Designing a minibinder against a Candidatus Falkowbacteria phosphoesterase

The target is a phosphoesterase from Candidatus Falkowbacteria, possibly a single domain of it: MLVAIISDIHDNLLNLTKCLDWCKDHKIKEMICCGDVCDADTLKFLANNFAGKIYLVEGNGETFSETDLKTLKNIKYYGLAGNKKIGGLNLGFCHQHKDIKKITNIGSQALDFIFFGHSHKPWLEKQGPTFLANPGNISGTFFQATFAVLETDYKKLDLKILAHL

The starting binder: NREKEDKEFKKELIKFIKERIEKLLESGDDSEPTRRRITMLRHLLWNVEQAPEITKEVYKKLKKFVKKFRQ

This is the structural model for those sequences.
């Protein structure tokens, strides 16, 4: 199955809409958001325009509240760090690279991927059995706007450049 | 044709965002949520103006966002 990996939206609704439309066209129903959404209105827009589940961690610049989260049924909020088994893969996620150590394993199994954000820079590296990846940023700041798509059956991560879609 | 329609959606969205910003400024509401909304709409306006085109689907979603505030 396909899982969308996004980060660092920073209230860029136009770029977010382009990403969400691509996800809809490809029938993506699972999303990991590595944080820096930031405003409550952006959070609501994200949730209301994605038909699947969103697994969300806290970024640096969030201005939404716990009350805003309670009304959004398709968001699961993990605070600083989370993990989830999706499509048979053990996935970890956080916002800052320094918080990777806060991600717990799923049982005795190492994580297949750890996703992070904050730097806005797309990144992929392998450390032992685990891939460390940054999808880049939706906002289009510092680096051009990107997100990533994980194909769980083949354990393959692809970077999507918004300007090329 | 499609390119001509997309230019019309862009022009309509720009007009709609500008009108919404004006209404919020004229309301006299200087609360923090309203100031953040105006800032978001100004950034959205800038990004839409830089976009070469706005499709019908993008227009519909963003128009809904621009209309809705503090429901």
């Amino acid at each position: 199955m396909l899982v969308a990996i996004i980060s660092d939206i920073h209230d860029n609704l136009l770029n977010l809409t382009k990403c969400l439309d691509w996800c809809k066209d490809h029938k993506i129903k699972e999303m990991i958001c590595c944080g820096d959404v930031c405003d409550a209105d952006t959070l609501k827009f994200l949730a209301n325009n994605f038909a699947g589940k969103i697994y969300l961690v806290e970024g640096n610049g969030e201005t939404f509240s716990e009350t805003d989260l309670k009304t959004l049924k398709n968001i699961k909020y993990y605070g600083l760090a989370g993990n989830k088994k999706i499509g048979g893969l053990n996935l970890g996620f956080c916002h800052q690279h320094k918080d990777i150590k806060k991600i717990t394993n799923i049982g005795s199994q190492a994580l297949d991927f750890i996703f992070f954000g904050h730097s806005h820079k797309p990144w992929l590296e392998k450390q032992g059995p685990t891939f460390l990846a940054n999808p880049g940023n939706i906002s289009g700041t510092f680096f051009q706007a990107t997100f990533a798509v994980l194909e769980t059956d083949y354990k393959k991560l692809d970077l999507k450049i918004l300007a090329h879609l | 044709n499609r390119e001509k329609e997309d230019k019309e959606f862009k022009k309509e969205l720009i007009k709609f965002i500008k009108e919404r910003i004006e209404k919020l400024l004229e309301s006299g509401d200087d609360s923090e949520p309203t100031r953040r909304r105006i800032t978001m709409l100004r950034h959205l306006l800038w990004n839409v103006e830089q976009a070469p085109e706005i499709t019908k689907e993008v227009y519909k979603k963003l128009k809904k966002f621009v209309k809705k505030f503090r429901q």

All structures and outcomes here are computed predictions, and none has been measured in an experiment.

What happens with I54G, in a binder loop? Predicted affinity falls. The isoleucine only grazes the target's L14, and with glycine the complex cannot be modelled with confidence. Losing the side chain may loosen the loop or uncover that leucine. The starting design remains the template, the best design so far, on which each candidate is built.

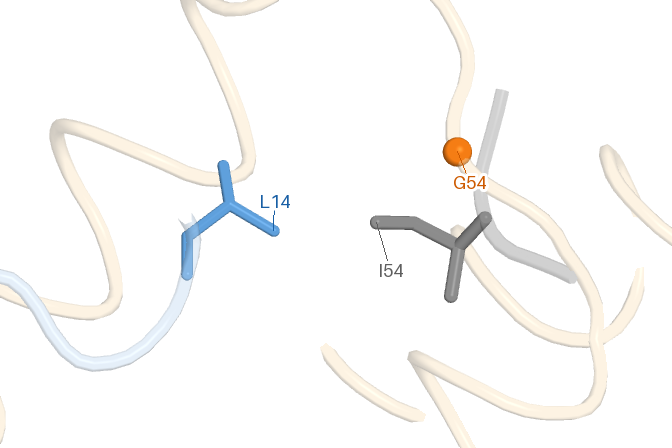
I54G near the target's L14, with the old side chain in gray, the new in orange and target residues in blue. Only one of the repeated predictions is pictured each time, with dashes for its possible hydrogen bonds; a bond that most other predictions lack is treated as absent in the text.

How does the binder take N47P in its second helix together with the loop edit F69Y? The result is a large predicted loss. N47 rests against the target's L14 and F69 brushes its D41, but the candidate has no reliable placement. Proline tends to disrupt helices, which makes it a suspect, though the paired edits cannot be judged separately.

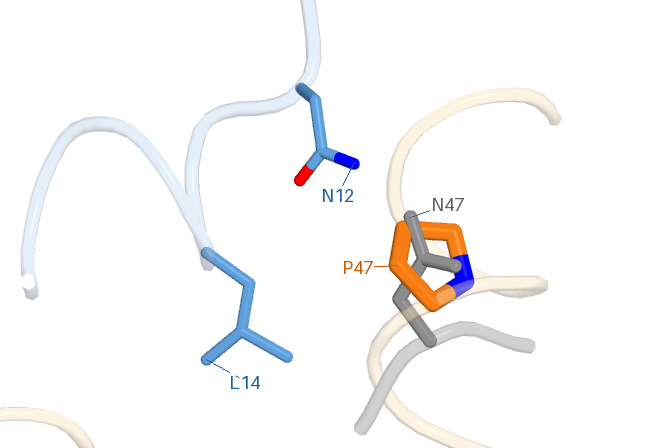
N47P with the target's N12 and L14.

And M40L, in the second helix? This brings a large predicted gain and becomes the template. Methionine lies against the target's D11, L13, D39 and D41, whereas leucine keeps to D11 and L13, and the binder's H43 now reaches D11 too. The shorter, branched side chain plausibly fits beside L13 without pressing a greasy group against D39 and D41.

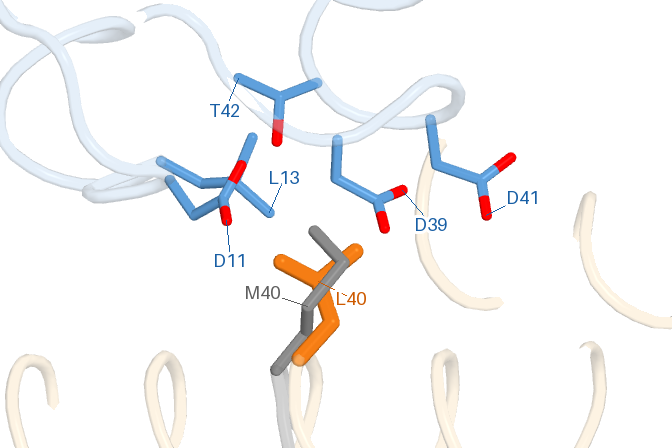
M40L among the target's D11, L13, D39, D41 and T42.

What about P33I, earlier in the same helix? The candidate ranks higher, and the edit is carried forward. Neither residue makes a lasting contact with the target, so the interface offers no explanation. Replacing proline may steady the helix.

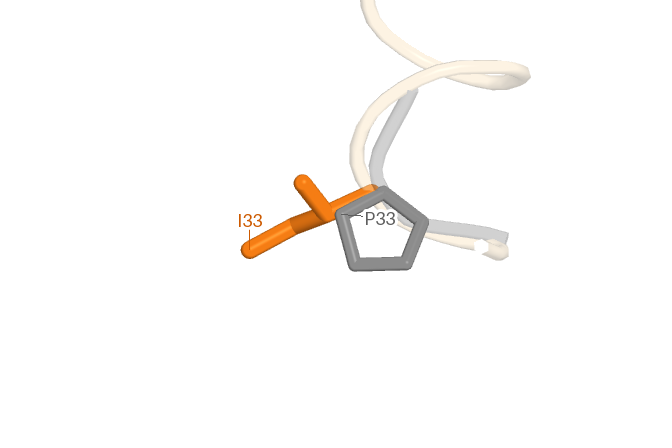
P33I, with no target residue close enough to show.

What does L40F do? Predicted affinity falls sharply. Phenylalanine keeps leucine's contacts with the target's D11 and L13 but also extends to D39, as methionine did. Both rank below leucine, which suggests that this site suits a compact side chain that stays clear of that aspartate.

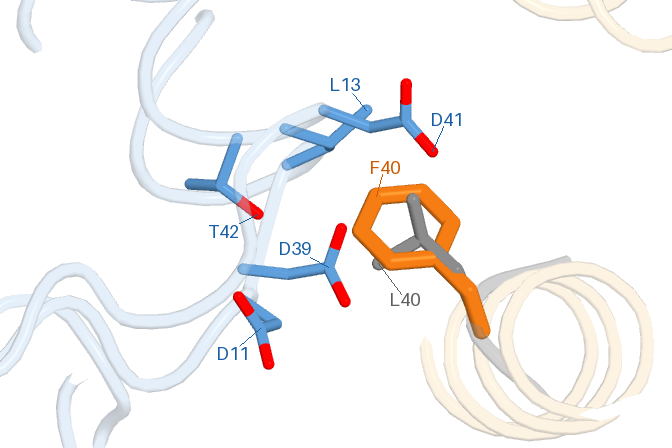
L40F among the target's D11, L13, D39, D41 and T42.

How does F65Y fare in the third helix? It is predicted to be very damaging. Phenylalanine sits against the target's L13, D41 and F45, and tyrosine lets go of D41. Meanwhile the binder's L40 trades L13 for D39. The added hydroxyl seems to disturb the packing shared by these two binder positions.

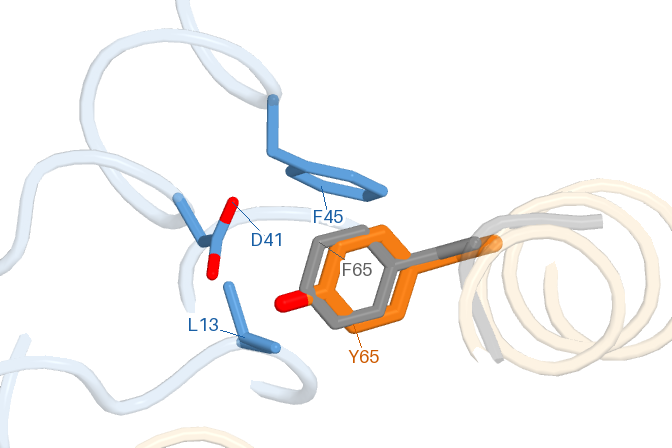
F65Y with the target's L13, D41 and F45.

What comes of V58I, also in the third helix? It is predicted to be tolerated, with no real gain, so the template keeps valine. Both side chains lean on the target's T17. There appears to be room for the extra carbon, but it finds no new partner.

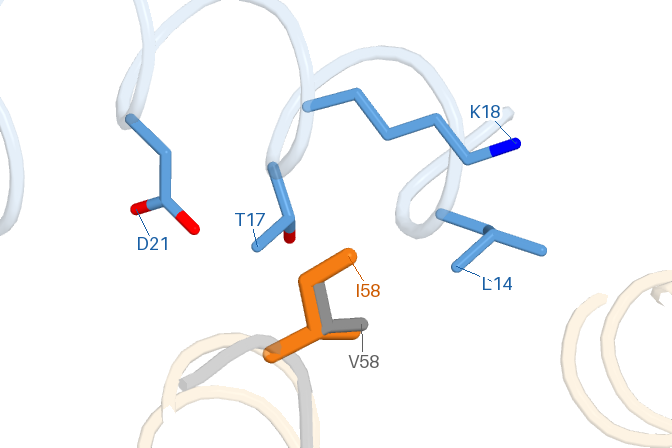
V58I with the target's L14, T17, K18 and D21.

Where do R42K and N47E, both in the second helix, leave the design? It ranks much lower. Position 42 has no stable target contact with either residue. Glutamate at 47 retains asparagine's hydrogen bond to the target's N12 and its contact with L14, and lies more closely against N12, while the binder's L44 gains L13. These contacts do not explain the loss. A negative charge near this acidic surface might, but neither edit is tested alone.

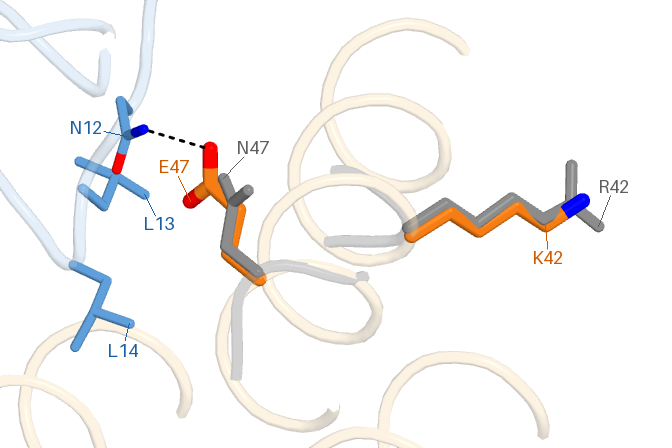
N47E and R42K, with the target's N12, L13 and L14.

What follows from L44Y, in the same helix? A large predicted loss. Leucine only skims the target's L13 and L14, and the tyrosine candidate yields no trustworthy complex. A lightly touching residue may still occupy a space too tight for a ring.

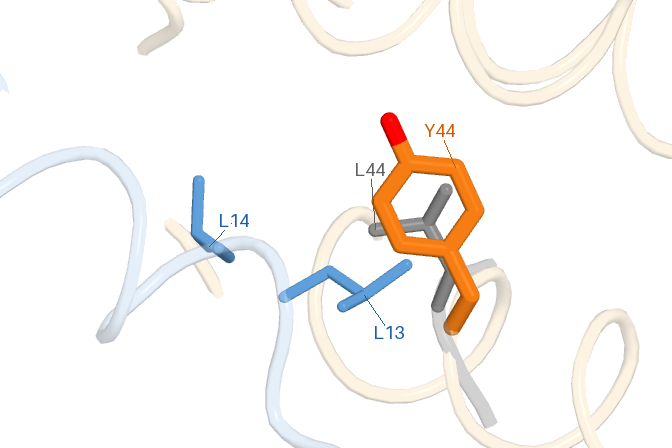
L44Y beside the target's L13 and L14.

What if E57K reverses a charge in the third helix? Predicted affinity holds about level, and the edit is not kept. Glutamate hardly meets the target's D21, while lysine lies along it and forms a salt bridge with D25. However, the binder's K61 gives up its packing against D21 and picks up F45, so the rearrangement may offset the new attraction.

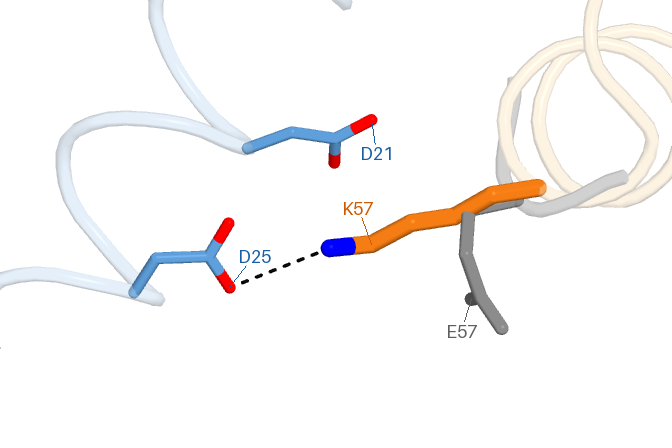
E57K with the target's D21 and D25.

How about A51K, in a binder loop? The candidate ranks lower. Alanine is at the fringe of the target's L14, and lysine settles against it, but the binder's I54 loses its own contact there. A flexible, charged side chain is probably a poor substitute for isoleucine on this hydrophobic spot.

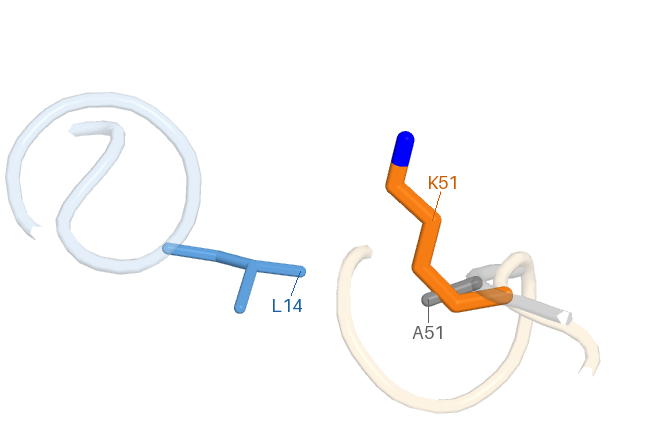
A51K beside the target's L14.

What is the effect of R36N, in the second helix? Predicted affinity falls. Arginine forms a salt bridge with the target's D39, which asparagine scarcely reaches. Being shorter and neutral, it presumably offers this acidic loop too little.

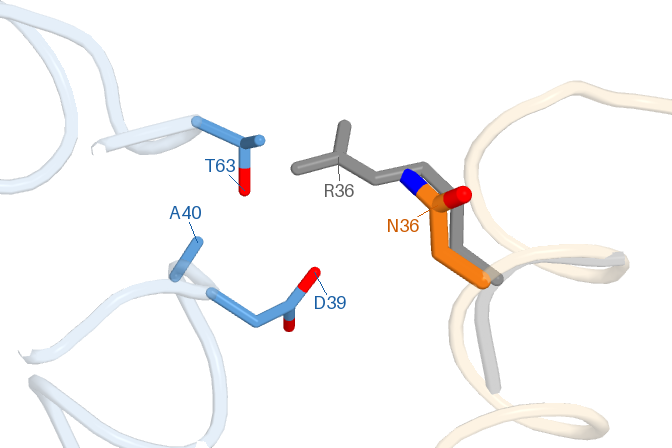
R36N with the target's D39, A40 and T63.

How do N47L and I54L work out together? The pair is predicted to be heavily damaging. Leucine at 47 touches the target's N12 and L14 but cannot make asparagine's hydrogen bond to N12. At 54, leucine has only a faint contact with L14, where isoleucine fitted closely. Either change could account for the loss, or both.

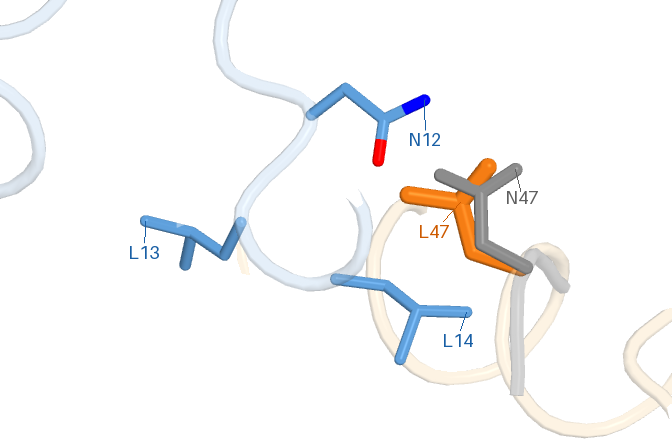
N47L with the target's N12, L13 and L14.

What happens with K68E, late in the third helix? The ranking is essentially unchanged, and the template stays as it is. Lysine makes only glancing contact with the target's N48, and glutamate has no consistent partner. Charge seems to matter little at this edge.

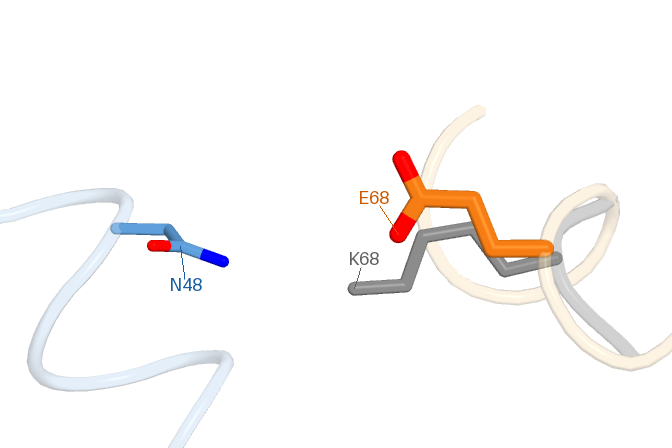
K68E near the target's N48.

What do H43K in the second helix and E57R in the third do together? Predicted affinity rises, and this candidate becomes the template. Lysine stays against the target's D11, as histidine did, but the hydrogen bond moves from the backbone of D11 to that of H10. Arginine lies along the target's D21 and forms salt bridges with D21 and D25, although the binder's K61 loses some packing against D21. Both edits bring positive charge to acidic patches. Since E57K alone was neutral, charge at 57 is evidently not enough, and the credit cannot be divided between these edits.

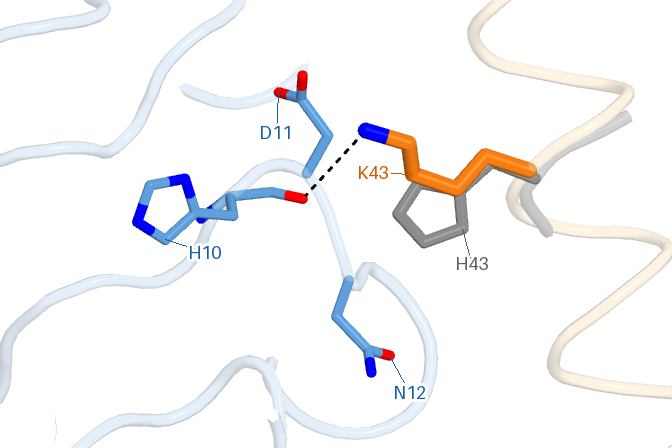
H43K with the target's H10, D11 and N12.

And L24F, in the first helix? It is predicted to be tolerated but no better, so it is set aside. Neither side chain engages the target in a sustained way, and the binder apparently accommodates the ring.

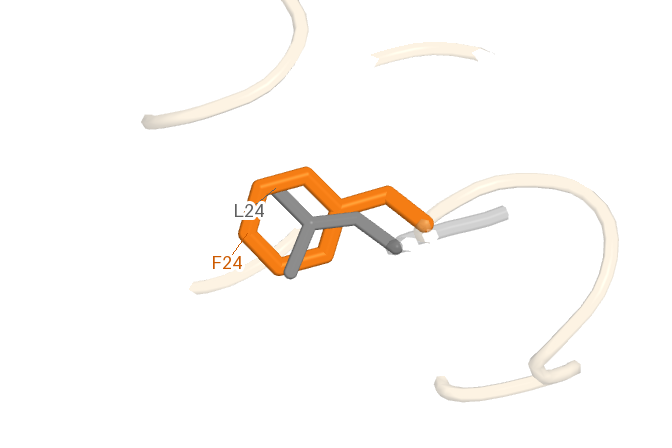
L24F, with no target residue near enough to draw.

What does R37M do in the second helix? It gives a predicted loss. Arginine's salt bridge with the target's D41 disappears, and methionine makes only slight contact there. Methionine offers length without charge, so the charge is likely what counts.

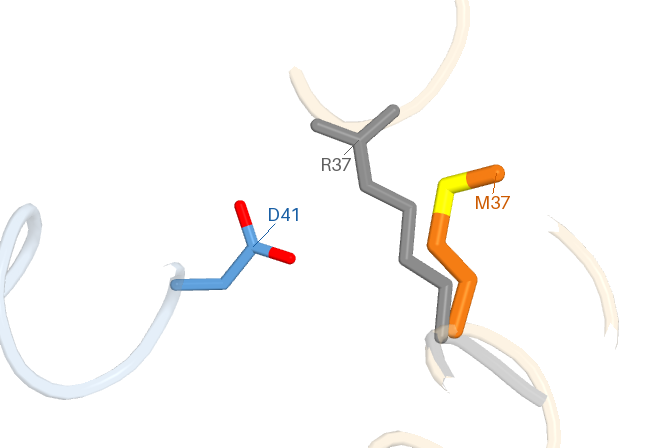
R37M beside the target's D41.

How does F9A fare in the first helix? Predicted affinity stays about the same, and the edit is not adopted. Phenylalanine and alanine both lack a steady target contact, which fits the neutral outcome, though that says little about the binder's own stability.

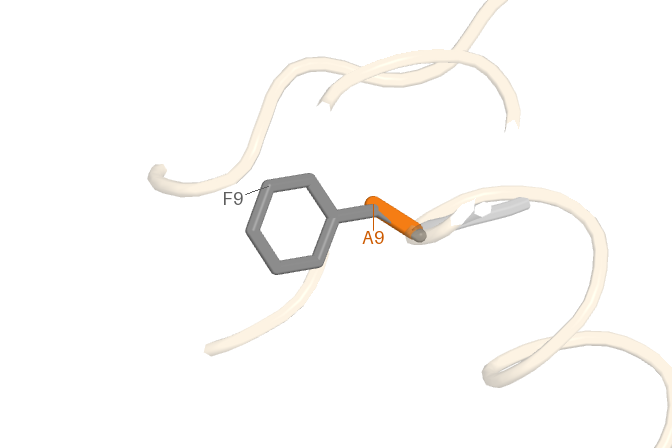
F9A, with no target residue within drawing range.

The best design overall carries P33I, M40L, H43K and E57R. It ranks far above the start, and its interface is predicted with confidence: NREKEDKEFKKELIKFIKERIEKLLESGDDSEITRRRITLLRKLLWNVEQAPEITKRVYKKLKKFVKKFRQ

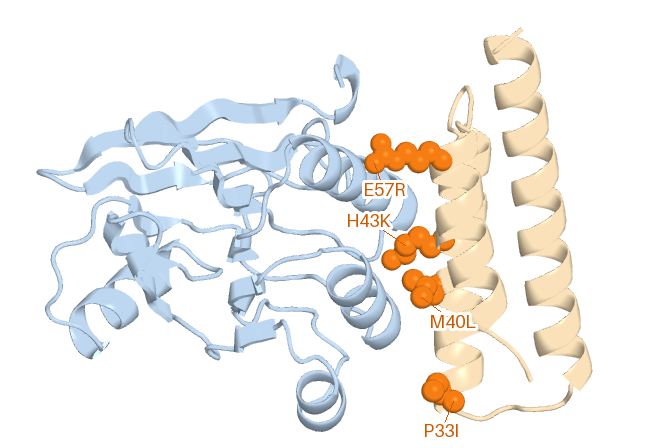
The final complex, with the target in pale blue, the binder in pale orange and side chains that differ from the start as orange spheres.

So what does this target want from a binder? The predictions favor closely fitted nonpolar side chains over its L13, L14, T17 and F45. On the binder, that means leucine at 40 and 62, phenylalanine at 65, isoleucine at 54, and valine or isoleucine at 58. They also favor keeping L44 and A51. Asparagine is the safest choice at 47, though every replacement there came with a second edit.

Around that core, the predictions favor long, positive side chains facing the target's acidic residues. The binder's R37 pairs with D41, R57 with D21 and D25, and K61 with D21, while K43 sits against D11 and bonds to the backbone of H10. R36 is worth keeping too: it pairs with D39 in earlier models and bonds to the backbone of T63 in the final one. Away from the interface, isoleucine is preferred to proline at 33.

The predictions argue against aromatic bulk at 40 or 44, a hydroxyl on the ring at 65, glycine at 54, lysine at 51, and neutral replacements for the arginines at 36 and 37.